Variants of a minibinder against a ModE family regulator

The target was a putative transcriptional regulator of the ModE family from Archaeoglobales, possibly a single domain of it: MSIIELKFRIWIEKDGEFLMGKGGAEILKAIKKHGSISKASKELEMSYRYVWGYIKKMEEKLGKRIVETKRGGEKGGESSLTELAEKLLEVYEEAEKAFERKIEELRDSIKF

The starting design was a 68-residue minibinder: MIRIYVVRAFGGDYFFVYYDPDKDKYIAIFVIDDDGEITIEEKEISESTFNHYVSISEQEGNPYIEVN

Predicted starting complex, target first:
Amino acid sequence: MSIIELKFRIWIEKDGEFLMGKGGAEILKAIKKHGSISKASKELEMSYRYVWGYIKKMEEKLGKRIVETKRGGEKGGESSLTELAEKLLEVYEEAEKAFERKIEELRDSIKF
Amino acid sequence: MIRIYVVRAFGGDYFFVYYDPDKDKYIAIFVIDDDGEITIEEKEISESTFNHYVSISEQEGNPYIEVN
């Protein structure tokens, strides 16, 4: 009747400060997919200001760009991930997969 | 009863999602901190997006709040 489950959270820090977690990974992935912060926000059904603020805070902590915006006539313009952002996203996703696999392996050990 | 899920990002940048059974709507609430100025934005979201965010919240073991 009772279910005992193992859960996990992953986040990346810079100098002891929060940099990004699952929400950040979703945002970066959507920007990579759409090439646009505006389109990423729409797909995620997130506030545009929330997404932009998330990116801004990451860049402030890193002291480097994670999203590059090309000049355009449209709101949000065209955007792409920097090489640093691609690496952050890759590291986050690889860690997530590793924890998911490990929890699945341990599931039988938790059954009593 | 309304259950409010936290879709958490450690460090204070997170948002909330819930289903309003009286209005039959799925709602996201975003808290935006722009250099100490707090803005709250509420958006209606699709059921599929709501389910996605609930899944993330549950995967991370985030708490929820129930409101009567």
């Amino acid at each position: 009747m009772s279910i005992i489950e193992l859960k996990f959270r992953i986040w990346i820090e810079k100098d002891g400060e929060f940099l990004m977690g699952k929400g950040g990974a979703e945002i970066l992935k959507a920007i990579k997919k759409h090439g646009s912060i505006s389109k990423a926000s729409k797909e995620l059904e997130m506030s545009y200001r929330y997404v932009w603020g998330y990116i801004k805070k990451m860049e402030e902590k890193l002291g480097k760009r994670i999203v590059e915006t090309k000049r355009g006539g449209e709101k949000g313009g065209e955007s792409s991930l920097t090489e640093l952002a691609e690496k952050l996203l890759e590291v986050y996703e690889e860690a997530e997969k590793a924890f998911e696999r490990k929890i699945e392996e341990l599931r039988d050990s938790i059954k009593f | 009863m309304i259950r409010i899920y936290v879709v958490r990002a450690f460090g204070g940048d997170y948002f909330f999602v819930y289903y309003d059974p009286d209005k039959d709507k799925y709602i996201a609430i975003f808290v935006i901190d722009d250099d100490g100025e707090i803005t709250i934005e509420e958006k209606e979201i699709s059921e599929s997006t709501f389910n996605h965010y609930v899944s993330i919240s549950e995967q991370e073991g985030n708490p929820y709040i129930e409101v009567n």

All structures and binding effects here were computed rather than measured, and may be mistaken.

The first step, F30N, made the design far less likely to bind, by the model. On the binder's third strand, Phe30 had rested against the target's Met46, Ser47 and Tyr50. With a small, polar asparagine there, no reliable complex emerged, which suggested that this patch needed the ring. The starting design remained the baseline.

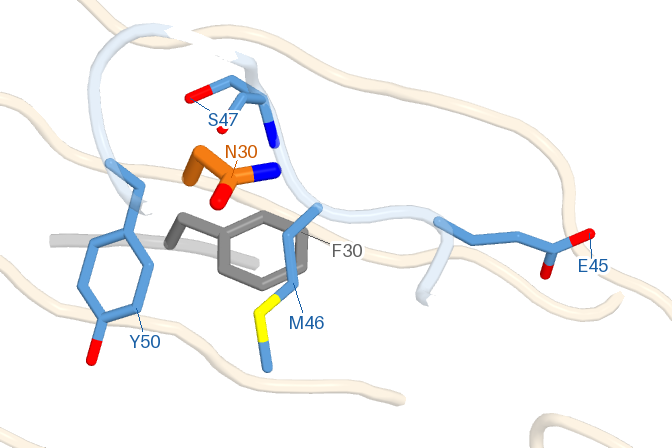
F30N by the target's Glu45, Met46, Ser47 and Tyr50, with the old side chain gray, the new one orange and target residues blue. Only one of the repeated predictions is pictured each time, with dashes for its possible hydrogen bonds; some don't hold up in repeat predictions, and the text doesn't count them.

Next came a loop swap, G61Q, which left the predicted chance of binding about the same. The backbone of Gly61 had hydrogen-bonded to the target's Arg9, whereas glutamine found no lasting partner. The binder's Glu60 and Asn62 also lost hydrogen bonds to Arg9, but Glu60 gained a salt bridge to it, and the binder's Asp34 gained one to the target's Arg49. These changes may have cancelled, and the swap was dropped.

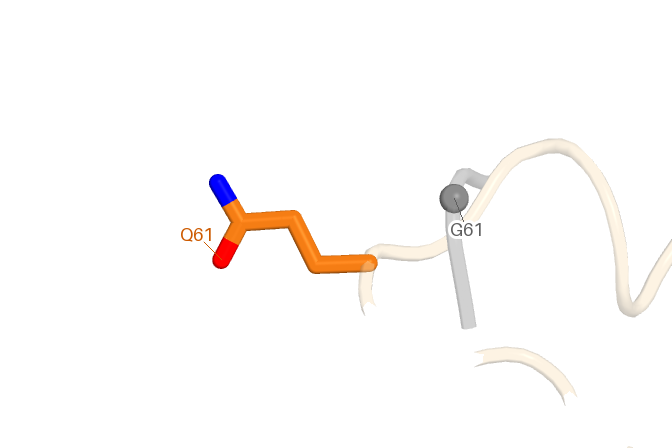
G61Q, with the old binder laid onto the new pose and no target residue near enough to draw.

With F30T, the model found binding far less likely. Threonine generally suits a strand, but it could hardly cover the target's Met46, Ser47 and Tyr50 as phenylalanine had, and again the binder could not be placed with confidence. The baseline kept Phe30.

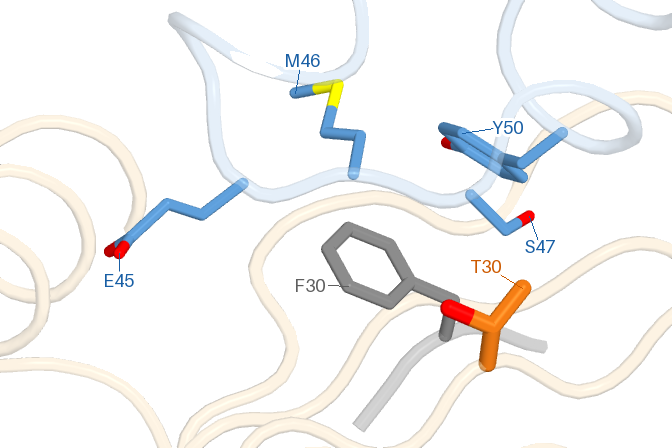
F30T beside the target's Glu45, Met46, Ser47 and Tyr50.

The fourth step paired Y14F with F15N on the second strand, and the modelled outlook hardly moved. Position 14 only grazed the target's Tyr50 with either ring. Phe15 had packed against the target's Met46 and Tyr50, while Asn15 merely brushed Tyr50. Elsewhere, the binder's Arg8 met the target's Gly23, and its Gly61 let go of the target's Arg9. The pair was not kept, but the ring at 15 appeared more dispensable than the one at 30.

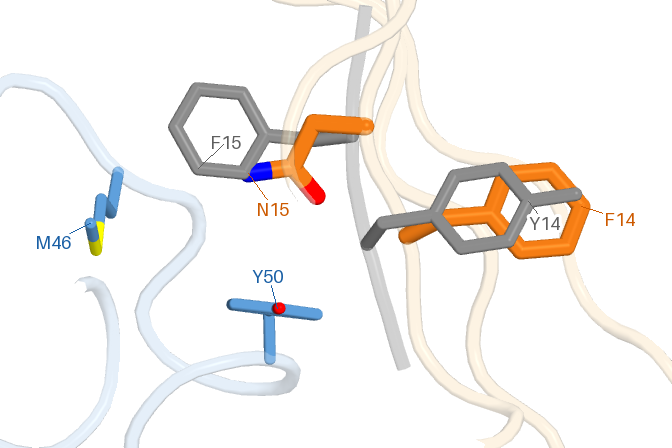
F15N and Y14F with the target's Met46 and Tyr50.

E41T, on the fourth strand, left the binder far less likely to bind in the prediction. Glu41 had made a hydrogen bond to the target's Ser47 and a salt bridge to its Arg49. Threonine, shorter and uncharged, presumably could not replace those links. No dependable binding arrangement was found, and Glu41 stayed.

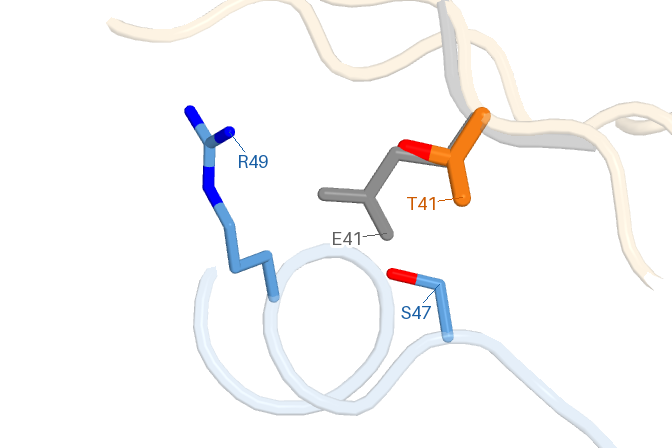
E41T laid onto the earlier design's pose, with the target's Ser47 and Arg49.

R8D, on the first strand, made the design more likely to bind, by the model. Arg8 had held a positive charge close to the target's Arg9. Aspartate removed that pairing of like charges and hydrogen-bonded to the target's Tyr54 and the backbone of its Gly23. Relief of repulsion and the new bonds probably outweighed the loss of the backbone bond from the binder's Gly61 to Arg9. This variant became the baseline.

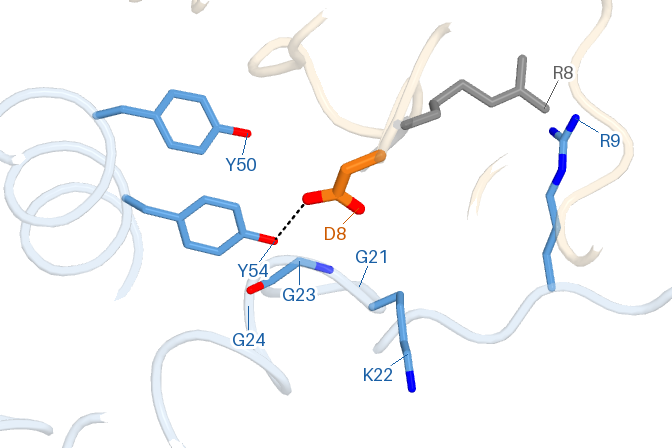
R8D among the target's Arg9, Gly21, Lys22, Gly23, Gly24, Tyr50 and Tyr54.

On that background, Y14I made no real difference to predicted binding and was set aside. Isoleucine skimmed the target's Tyr50 just as tyrosine had. The shifts lay elsewhere: the binder's Phe10 left the target's Trp11 and gained its Leu19, Tyr54 and Lys57, while Asp8 lost its bond to the target's Gly23.

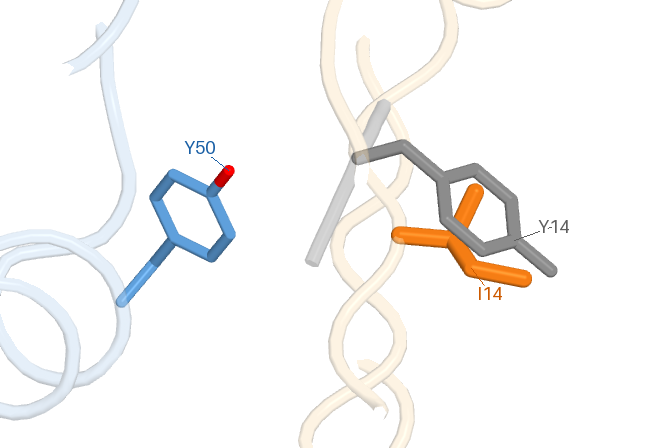
Y14I next to the target's Tyr50.

After T49R, in the binder's helix, the model rated binding about as likely as before. Thr49 had hydrogen-bonded to the target's Glu45 and lain against it. The longer arginine bonded instead to the backbone of the target's Glu43 and leaned on its Leu44 and Glu45. It looked like an even trade, and threonine stayed.

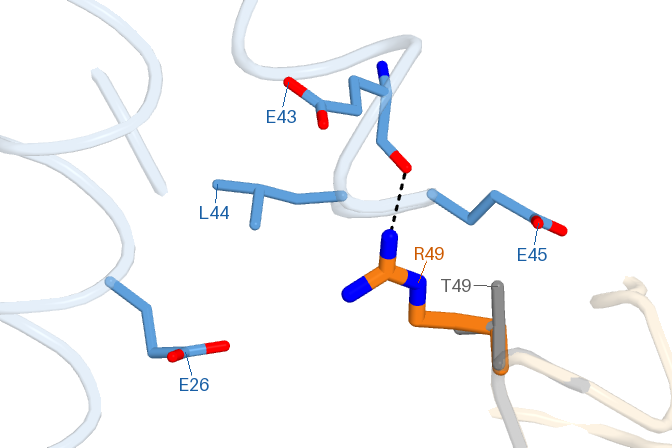
T49R with the target's Glu26, Glu43, Leu44 and Glu45.

Y14M neither raised nor lowered the computed likelihood appreciably, so the baseline held. Methionine also made only glancing contact with the target's Tyr50, while the binder's Phe10 exchanged the target's Trp11 for Tyr54. Aromatic, branched and flexible side chains had now fared alike at 14, as expected of a position at the margin of the interface.

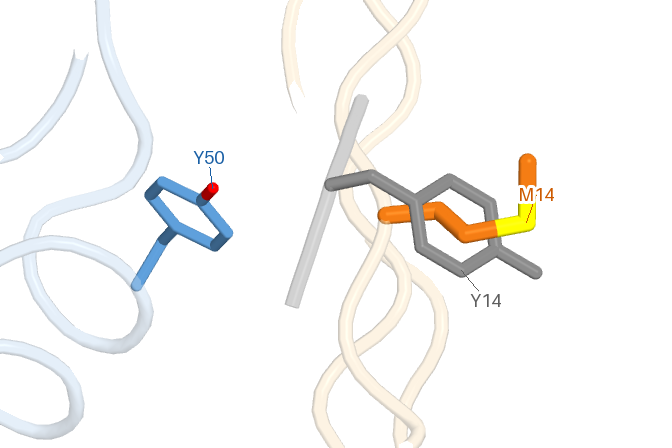
Y14M next to the target's Tyr50.

The tenth step, F10Y on the first strand, came out level with the baseline in the model and was not adopted. Phe10 had touched the target's Trp11 and Phe18. Tyrosine kept only Phe18, and its added hydroxyl brought no evident benefit.

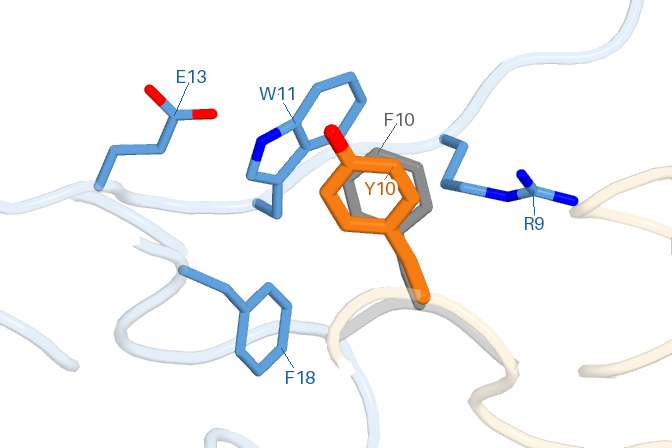
F10Y with the target's Arg9, Trp11, Glu13 and Phe18.

V6L and E58K came together, and by the model the result was far more likely to bind. Position 6, on the first strand, had no consistent target contact before or after. In the helix, Glu58 had made a backbone hydrogen bond to the target's Lys7, which Lys58 scarcely reached. These local contacts did not explain the gain. Elsewhere, the binder's Phe10 left the target's Trp11 and gained its Leu19, Tyr54 and Lys57, while the binder's Asp8 and Asp33 lost bonds to the target's Gly23 and Lys57, respectively. A similar Phe10 shift had accompanied Y14I without benefit, so it was a doubtful explanation. Neither swap could be credited alone, and both joined R8D in the baseline.

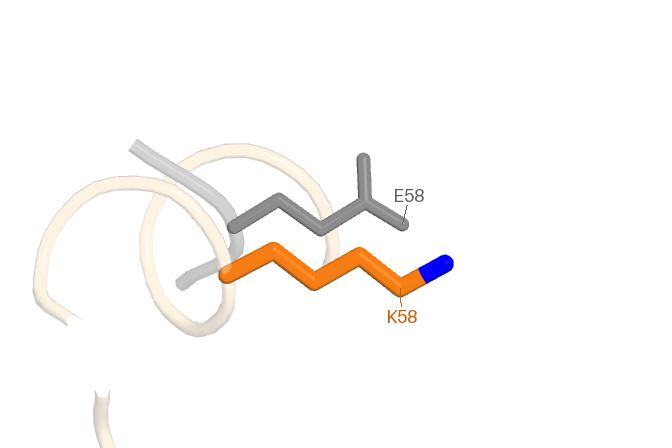
E58K, with no target residue near enough to draw.

F10W was predicted to be about as likely to bind as this new baseline. Phe10 now nestled among the target's Phe18, Leu19, Tyr54, Lys57, Met58 and Lys61. Tryptophan kept all but Met58 and added a hydrogen bond to the Leu19 backbone. The site seemed to accept a larger ring without rewarding it, and phenylalanine remained.

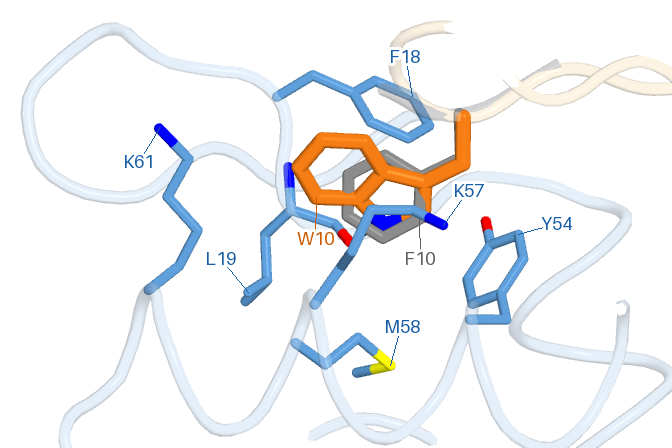
F10W among the target's Phe18, Leu19, Tyr54, Lys57, Met58 and Lys61.

Combining Q59D in the helix with N62Y in the following loop left the modelled odds essentially unchanged. Asp59 replaced glutamine's hydrogen bond to the target's Lys7 with a salt bridge, and Tyr62 lay against the target's Arg9 where asparagine had hydrogen-bonded. Each position kept its partner through different chemistry, and neither swap was carried forward.

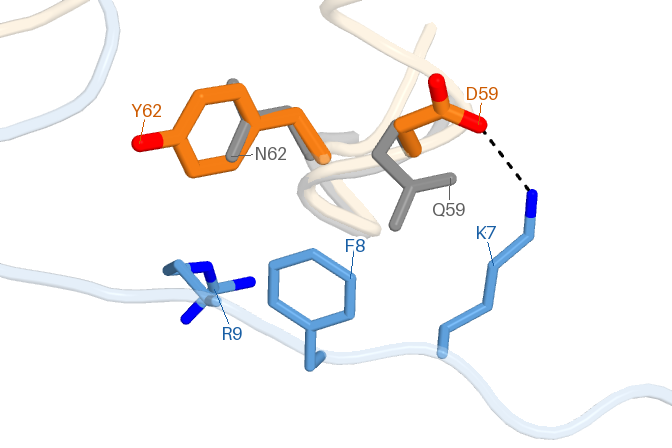
Q59D and N62Y with the target's Lys7, Phe8 and Arg9.

A9W with F30Y gave much the same predicted likelihood of binding, and the baseline stood. On the first strand, Ala9 had lightly touched the target's Phe18 and Tyr50, whereas Trp9 bonded to Tyr50 through its own backbone. Tyr30 preserved the packing against the target's Met46, Ser47 and Tyr50 and added a hydrogen bond to the Ser47 backbone. Set beside asparagine and threonine, this supported the need for a ring at 30.

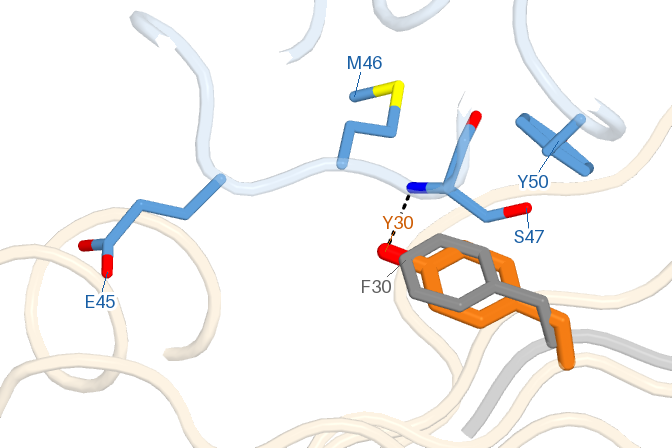
F30Y beside the target's Glu45, Met46, Ser47 and Tyr50.

T49R was then tried on the current baseline, and the model saw binding as no more or less likely. Arginine again gave up the hydrogen bond to the target's Glu45, packed against its Leu44 and Glu45, and bonded to the backbone of its Glu43. Even an added salt bridge to Glu43 did not earn the swap a place, perhaps because surface charges are already well satisfied by water.

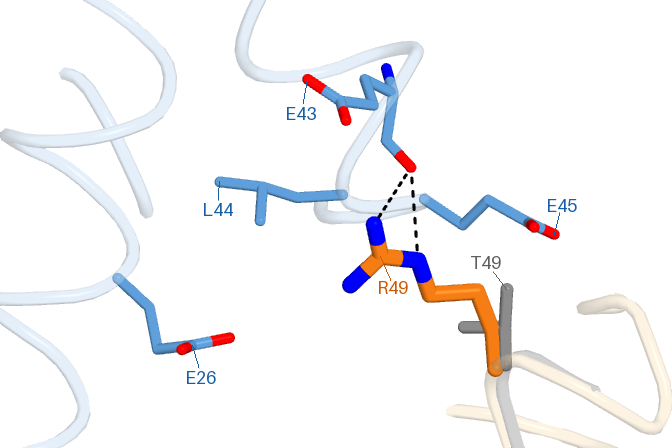
T49R near the target's Glu26, Glu43, Leu44 and Glu45.

With F10Y and I56L together, the computed prospects stayed about level. Tyr10 traded packing against the target's Leu19 and Met58 for a hydrogen bond to the Leu19 backbone. In the helix, Ile56 had touched the target's Lys22 and Glu26, and leucine kept only Lys22. The binder's Asp8 and Asp34 also lost their links to the target's Tyr50 and Arg49, respectively, at no apparent net cost. The pair was left behind.

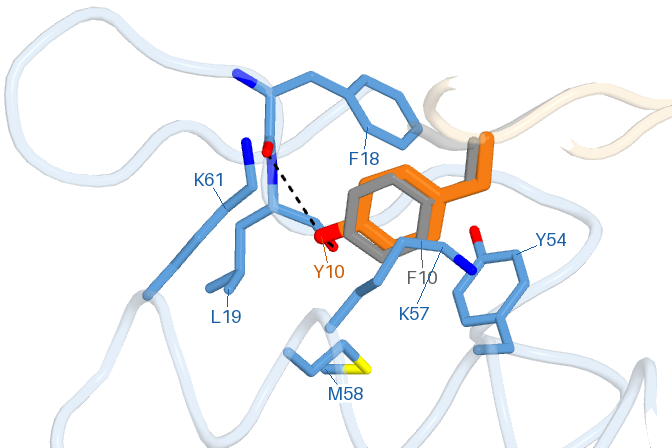
F10Y among the target's Phe18, Leu19, Tyr54, Lys57, Met58 and Lys61.

F15Y with E60L made the design less likely to bind, by the model, and was rejected. Tyr15 sat against the target's Met46 and Tyr50 as phenylalanine had. In the helix, Leu60 kept the backbone bond to the target's Arg9 and the contact with its Lys22, but offered Arg9 nonpolar packing in place of a salt bridge. The binder's Asp8 also lost its bond to Tyr50, although its Asp33 and Lys43 gained contacts. The missing charge pair was a plausible cause, but neither swap was tested alone.

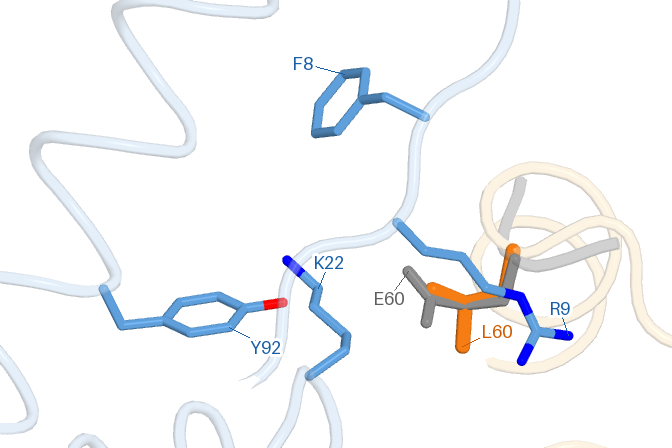
E60L with the target's Phe8, Arg9, Lys22 and Tyr92.

The best design overall carried V6L, R8D and E58K, and the model, confident in its interface, rated it far more likely to bind than the start: MIRIYLVDAFGGDYFFVYYDPDKDKYIAIFVIDDDGEITIEEKEISESTFNHYVSISKQEGNPYIEVN

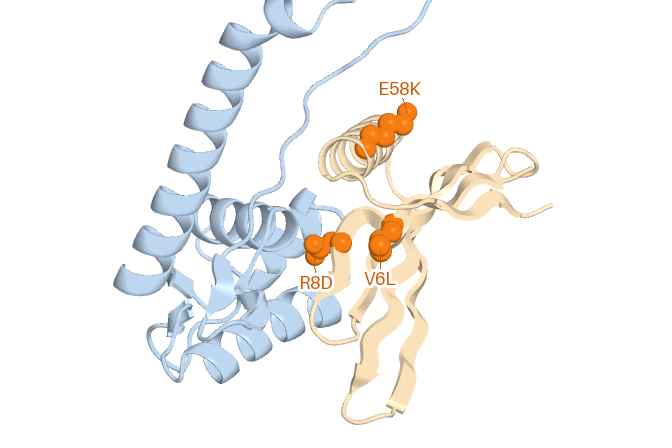
The whole final complex, with the target pale blue, the binder pale orange and the side chains changed by V6L, R8D and E58K as orange spheres.

For this target, the predictions favored an aromatic ring at binder position 30, covering the target's Met46, Ser47 and Tyr50, and a glutamate at 41 reaching Ser47. They preferred aspartate to arginine at 8, near the target's Arg9, and favored Leu6 with Lys58 as a pair, for reasons the contacts left open. A ring at 10 lay among the target's Phe18, Leu19 and Tyr54, with phenylalanine, tyrosine and tryptophan faring alike. More tentatively, they favored keeping Glu60 for its salt bridge to the target's Arg9. Binder positions 14, 49, 59, 61 and 62 tolerated the swaps tried. The things to avoid were a small polar residue at 30, a short neutral one such as threonine at 41, a positive charge at 8, and F15Y combined with E60L.